# A nanobody against the strands of a cupin barrel

The surface this nanobody covers is a stretch of β-strands and adjoining loops on a Cupin 2 conserved barrel domain-containing protein. It mixes hydrophobic side chains with acidic and polar ones.

Target sequence: MMKVEPKQFGKLNGSLYSFEEVGDTLPMHDHSEGGVHVTFILSGSFRIHGGGWEMVSKAGAFIDWEPGQFHEFIALEPNSRCLNVLKNVLPIVEPFPPGA

Starting nanobody: DVQLVESGGGLVNPGGSLRLSCAASGRTSSINAMGWFRQAPGKEREFVVAIYWNGVTIDAVSLEGRFTISRDNAKNTVYLQINSLRPEDTAVYYCASMESPTILGVLDPSNYDYWGQGTLVTVSS

Backbone model:
């Protein structure tokens, strides 16, 4: 089961995604609003794919997303976690964005 | 400036394997991503695989995992391992480097700063 927990770091807003089992999925989506997002891989590993491409990322990696870059995360290890934060730190950022 | 030289191309039988090399020289410390592309006769240049400075790789899904990039930092060389070769893999294979990659910018050949001359792979039909 994949769970989402909002996190706040001073003025920055983020979402912690926890993937309990191998194959737990954050479905295909993009970040079409609000600027640039960064996803940090905190533990475990993921297969990440989009339109015609795929990659594997492990704990310690980060990925910067531009609007329109569709992606899906699939956990490759139990208890994999990633943290998504809004990279653009302008003061009008909405709290608790719904997705990675 | 960066210079890239591909090698390892040739004639192979279907089902075979081949390893291509791309040796980088010059300002190699400025390289932050390297990619492999291919161009079959009458086709546009197609993304195959790339590797970022931190060792992460990104692959074209259409190639079904048959193409693997690796890197030897001591030799400033990247490799392309091609397995289960098919006649459709016949193409000129190009190596390219990028100084300022974005995560998905490596998919677009127009974002690369330097290119090798290419090496021909021919898979018999």
């Amino acid at each position: 089961m994949m769970k989402v927990e909002p996190k706040q770091f001073g003025k920055l807003n983020g979402s912690l995604y926890s993937f309990e089992e191998v194959g737990d999925t954050l479905p295909m989506h993009d970040h079409s609003e609000g600027g640039v997002h960064v996803t940090f891989i905190l533990s475990g590993s993921f297969r990440i794919h989009g339109g015609g491409w795929e990659m594997v990322s492990k704990a310690g990696a980060f990925i910067d997303w531009e609007p329109g870059q569709f992606h899906e995360f699939i956990a490759l290890e139990p208890n994999s976690r990633c943290l998504n934060v809004l990279k653009n730190v302008l003061p009008i950022v909405e709290p608790f964005p719904p997705g990675a | 400036d960066v210079q890239l030289v591909e090698s390892g191309g040739g004639l192979v039988n279907p089902g075979g394997s081949l390893r291509l090399s791309c040796a980088a020289s010059g300002r190699t410390s400025s390289i932050n991503a390297m990619g492999w592309f291919r161009q079959a006769p009458g086709k546009e240049r197609e993304f195959v695989v790339a590797i970022y400075w931190n060792g992460v790789t990104i692959d074209a899904v259409s190639l079904e995992g048959r193409f693997t990039i690796s890197r030897d930092n001591a030799k400033n060389t990247v490799y392309l391992q091609i397995n289960s070769l098919r006649p459709e893999d016949t193409a000129v294979y190009y190596c390219a480097s990028m100084e300022s990659p974005t995560i998905l910018g490596v998919l677009d050949p127009s974002n690369y700063d330097y290119w090798g001359q290419g090496t021909l792979v021919t898979v018999s039909s």

Residues are numbered sequentially along each chain, not by an antibody scheme. All structures and outcomes here are computed, with no experiment behind them. Each variant is made from the incumbent, the best design so far, and compared with it.

## CDR3 and the strand pairing of CDR2

Problem: Predict the consequence of L104→R, in CDR3, for target engagement.

Solution: Probably much weaker engagement. The binder's L104 rests against target W53 and Q69, whereas the arginine variant has no reliable binding pose. A long, charged side chain seems a poor substitute for leucine here. The starting design stays.

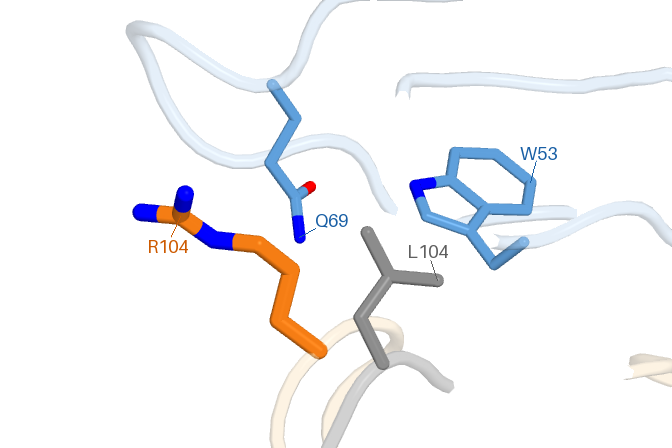
L104→R near target W53 and Q69, with the old side chain gray, the new one orange and target residues blue. Each close-up shows one of several predicted models, with close polar atoms joined by dashes; some don't hold up in repeat predictions, and the text doesn't count them.

Problem: How is binding affected by D59→V, in CDR2?

Solution: Negatively, by prediction, so the mutation is dropped. The binder's D59 forms a backbone-to-backbone hydrogen bond with target E54, although their negative charges lie close together. Valine removes that pairing of like charges, yet the variant cannot be placed with confidence. The contacts do not explain why.

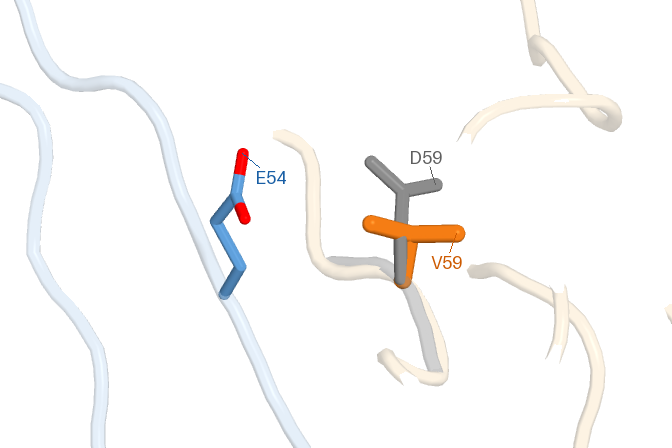
D59→V beside target E54.

Problem: How would I103→V, in CDR3, change the binder's engagement with the target?

Solution: It strengthens predicted engagement, and this variant becomes the incumbent. Isoleucine packs against target M55 and I63. Valine keeps both, touches target D64 and hydrogen-bonds to it through the binder's backbone. Being a carbon smaller may let the loop settle closer.

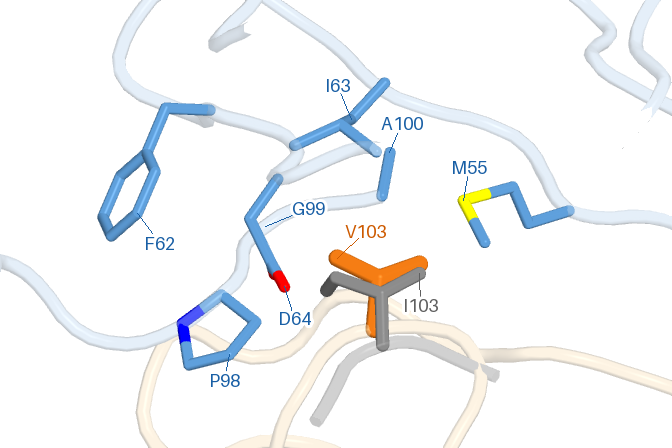
I103→V among target M55, F62, I63 and D64.

## CDR3 and neighbouring CDR1

Problem: With V103 in place, predict the consequence of L104→R.

Solution: Probably far weaker engagement, and the incumbent holds. The leucine now touches target W65 as well as W53 and Q69, and arginine again leaves the complex without a dependable model. This largely aromatic patch appears to prefer an uncharged, hydrophobic partner.

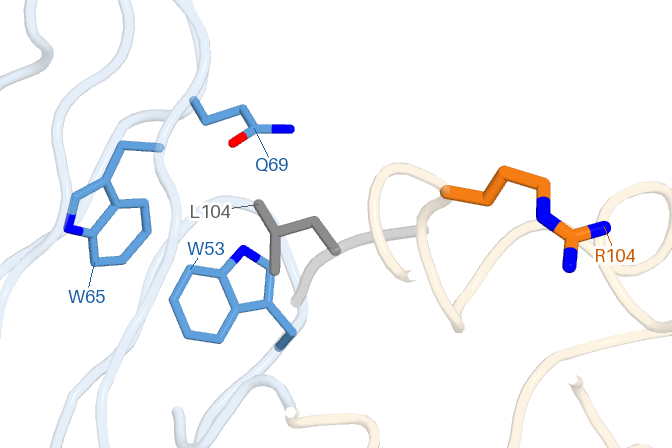
L104→R, laid onto the earlier design's pose, with target W53, W65 and Q69.

Problem: How is binding affected by L104→S?

Solution: Very negatively, in the model, so leucine stays. Serine offers little surface to target W53, W65 and Q69, and no convincing pose emerges. Since a small polar residue fares badly just as a large charged one does, the loss of leucine's hydrophobic packing is the likely common cause.

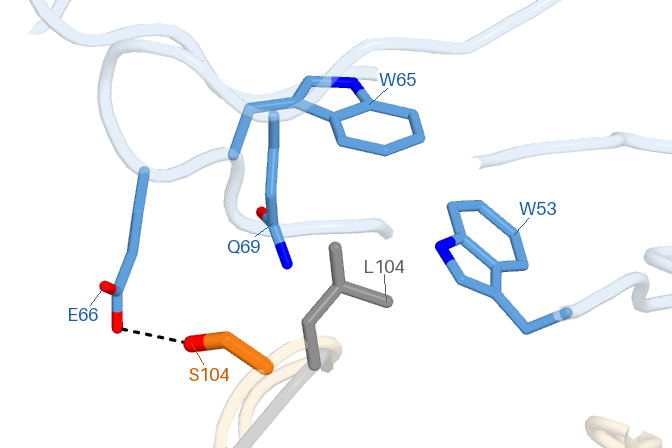
L104→S near target W53, W65, E66 and Q69.

Problem: How would A33→L, in CDR1, change engagement?

Solution: It sharply weakens predicted engagement and is discarded. The binder's A33 has no steady contact with the target, yet leucine makes the whole pose uncertain. Interface contacts cannot account for this, though the added bulk may crowd the nanobody's own loops.

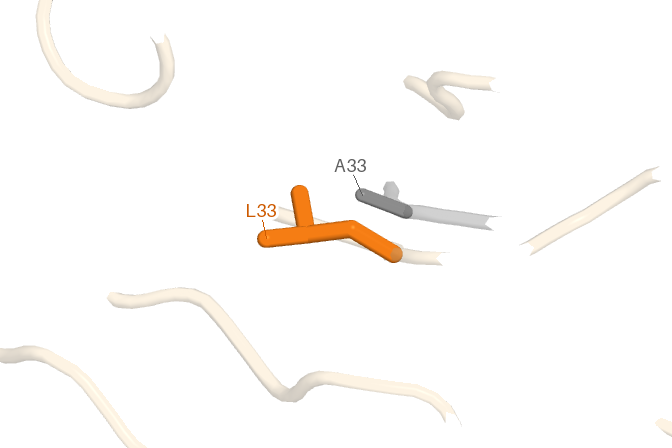
A33→L, with no target residue close enough to be drawn.

Problem: Predict the consequence of P101→M, in CDR3.

Solution: Probably weaker engagement, so proline is kept. Neither side chain touches the target consistently, which leaves no direct explanation. Proline restricts the backbone and may help shape the loop that presents the binder's V103 and L104.

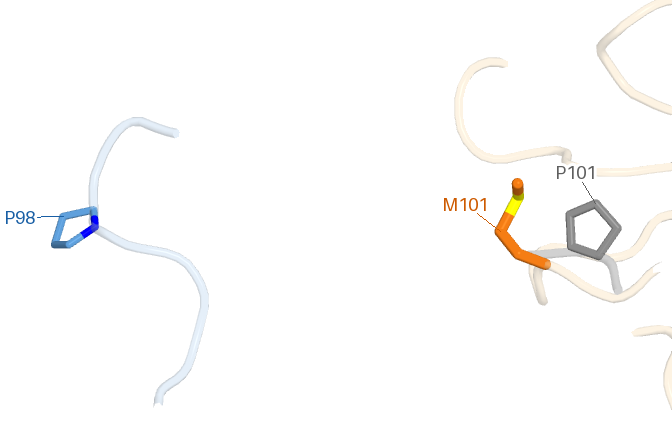
P101→M near target P98.

Problem: How is binding affected by V103→Y?

Solution: Very negatively, according to the prediction, and the incumbent stands. Valine fits against target M55, I63 and D64 while its backbone bonds to D64. With tyrosine, no trustworthy arrangement is found. The ring is probably too large where even isoleucine does less well than valine.

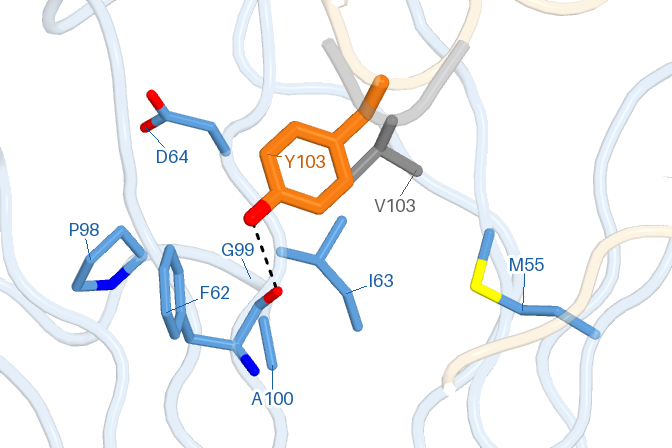
V103→Y among target M55, F62, I63 and D64.

## CDR2 and CDR3 around target M55

Problem: How would V56→E, in the binder's CDR2, change engagement?

Solution: It strengthens modelled engagement, and the mutation is carried forward. The valine only grazes target M55, V56, S57 and A61. Glutamate lies against target S57 and hydrogen-bonds to it and to the backbone of target K58. A longer side chain with hydrogen-bond acceptors seems to suit this polar spot.

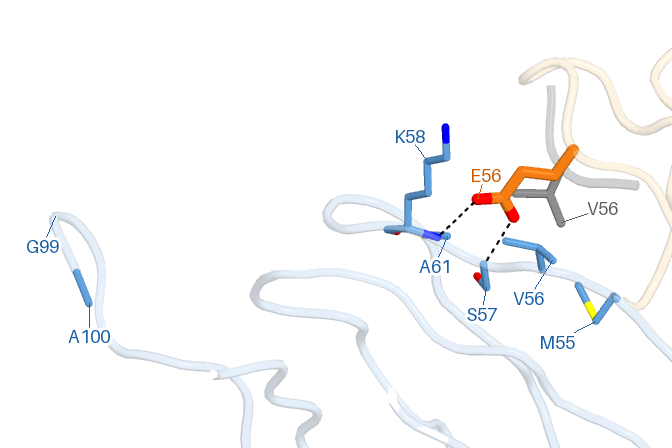
Binder V56→E with target M55, V56, S57, K58 and A61.

Problem: Predict the consequence of I58→P, in CDR2.

Solution: Probably much weaker engagement, so isoleucine remains. The binder's I58 packs against target W53 and M55, while the proline variant has no well-defined pose. Proline gives up isoleucine's shape and may also distort the backbone next to binder D59, which pairs with the target strand.

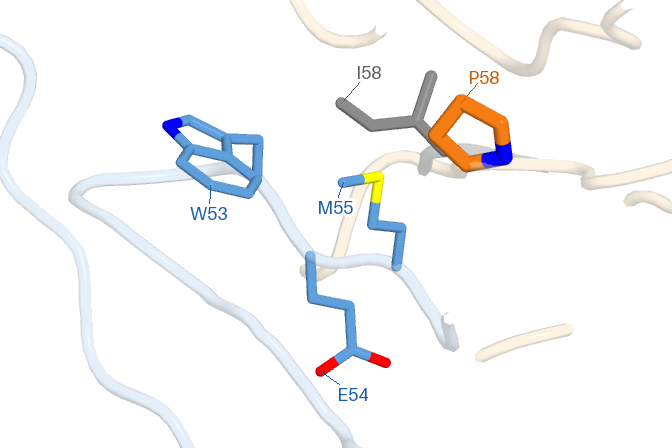
I58→P beside target W53, E54 and M55.

Problem: How is binding affected by V103→S?

Solution: It isn't, really, in the prediction, and valine is retained. Serine keeps the contact with target I63 and the backbone bond to D64, and adds hydrogen bonds to D64's side chain and backbone. However, it loses target M55, and binder T102 no longer rests on D64. The polar gains appear to offset the lost packing.

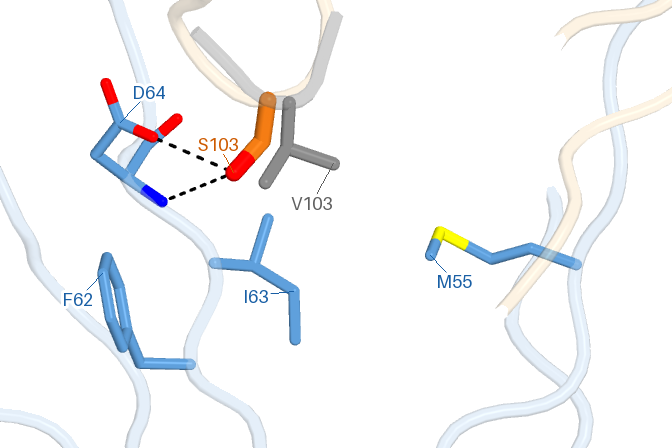
V103→S among target M55, F62, I63 and D64.

Problem: How would Y52→W, in CDR2, change engagement?

Solution: It weakens predicted engagement and is not kept. Tyrosine just brushes target M55, whereas tryptophan packs against it. That added contact does not explain the result, but the larger ring may carry a cost within the binder.

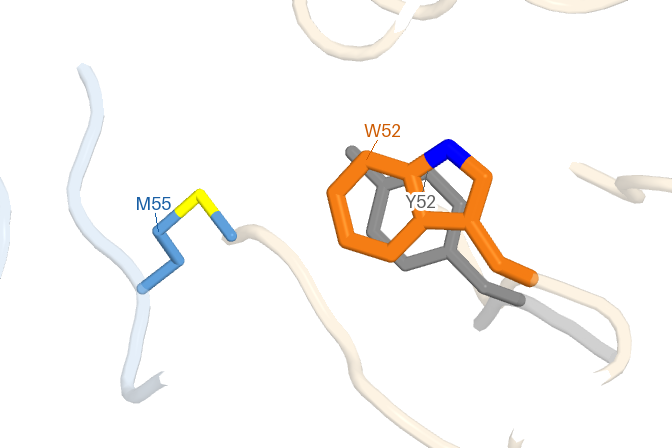
Y52→W beside target M55.

Problem: Predict the consequence of T57→S, in CDR2.

Solution: Probably no change in engagement, and the incumbent stays. Both side chains make only glancing contact with target E54, M55 and V56, so threonine's methyl group seems to contribute little.

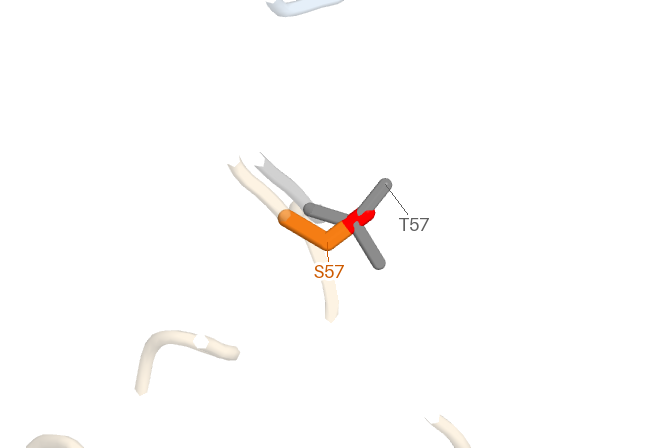
T57→S, with no target residue close enough to be drawn.

## CDR2 along target W53 to M55

Problem: How is binding affected by I58→F?

Solution: Very negatively, as computed, so the mutation is rejected. Isoleucine's fit against target W53 and M55 gives way to an uncertain pose. Phenylalanine is also hydrophobic, which suggests that shape matters here and a broad, flat ring does not fit.

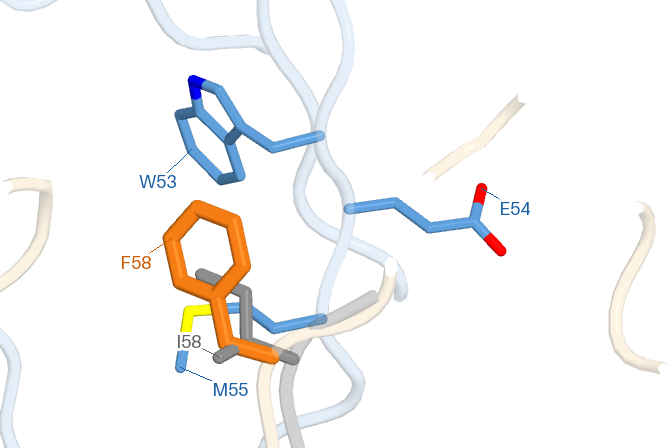
I58→F beside target W53, E54 and M55.

Problem: How would I58→H change engagement?

Solution: It greatly weakens predicted engagement, and I58 stays. Histidine offers target W53 and M55 a polar ring, and the model finds no credible placement. Together with proline and phenylalanine, this points to a need for isoleucine's branched aliphatic shape.

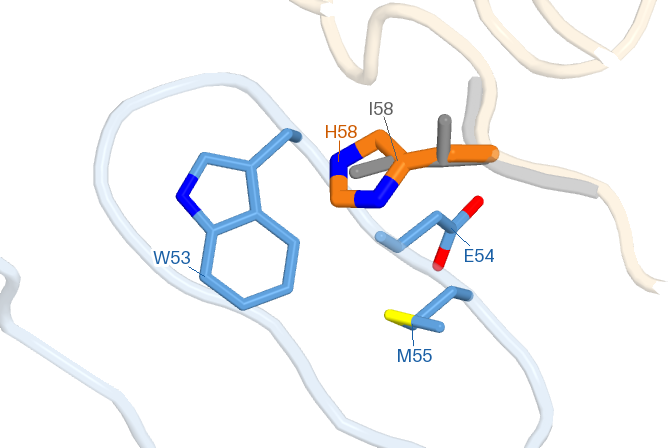
I58→H, laid onto the earlier design's pose, with target W53, E54 and M55.

Problem: With binder E56 and V103 in place, predict the consequence of D59→V.

Solution: Probably stronger engagement, and this variant becomes the incumbent. Valine preserves the backbone hydrogen bond with target E54 and packs against that residue, without aspartate's like charge. Relief of repulsion is plausible, but the same mutation does worse in the starting design, so the benefit appears to depend on context. Whether E56, V103 or both make the difference is unresolved.

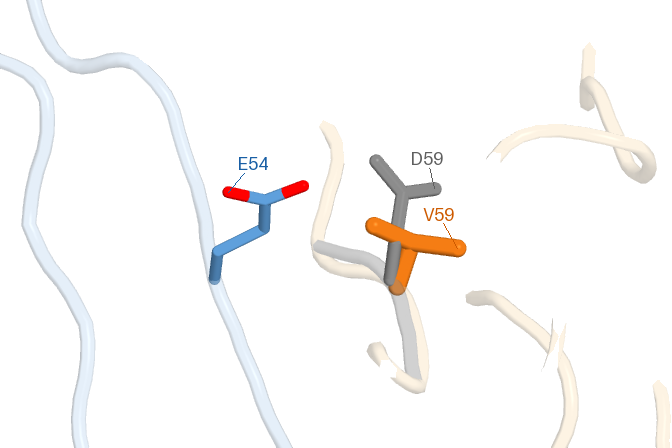
D59→V beside target E54.

## The whole interface

The best design overall carries V56→E/D59→V/I103→V. It is predicted to bind far better than the start, with a confidently modelled interface.

Final nanobody: DVQLVESGGGLVNPGGSLRLSCAASGRTSSINAMGWFRQAPGKEREFVVAIYWNGETIVAVSLEGRFTISRDNAKNTVYLQINSLRPEDTAVYYCASMESPTVLGVLDPSNYDYWGQGTLVTVSS

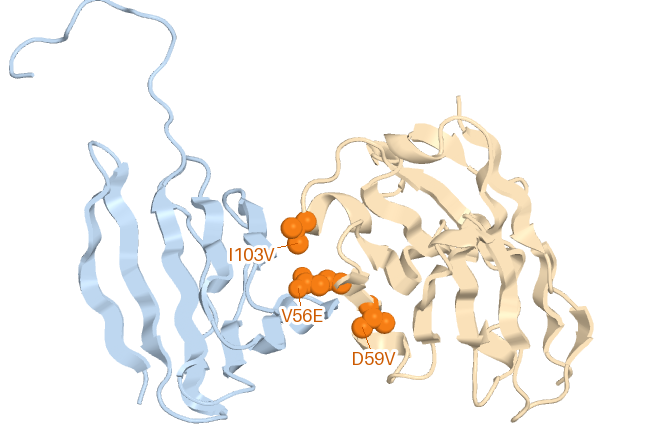
The final complex, with the target pale blue, the binder pale orange and the side chains that differ from the start as orange spheres.

The predictions favor a hydrophobic centre, with binder I58 on target W53 and M55, and binder L104 on target W53, W65 and Q69. Binder position 103 does best with a small side chain, valine or serine, and a backbone bond to target D64. Binder V61, bonded to the backbone of target G52, and binder L107 also cover W53, though neither is varied.

Along CDR2, they favor glutamate at binder position 56 for hydrogen bonds to target S57 and K58. Valine at position 59, opposite target E54, is favored only in the design that already has E56 and V103.

On the binder, the predictions argue against rings at 58, arginine or serine at 104, and tyrosine at 103. They also disfavor replacing A33, Y52 or P101 with the larger residues tried, even though the originals have little or no contact with the target.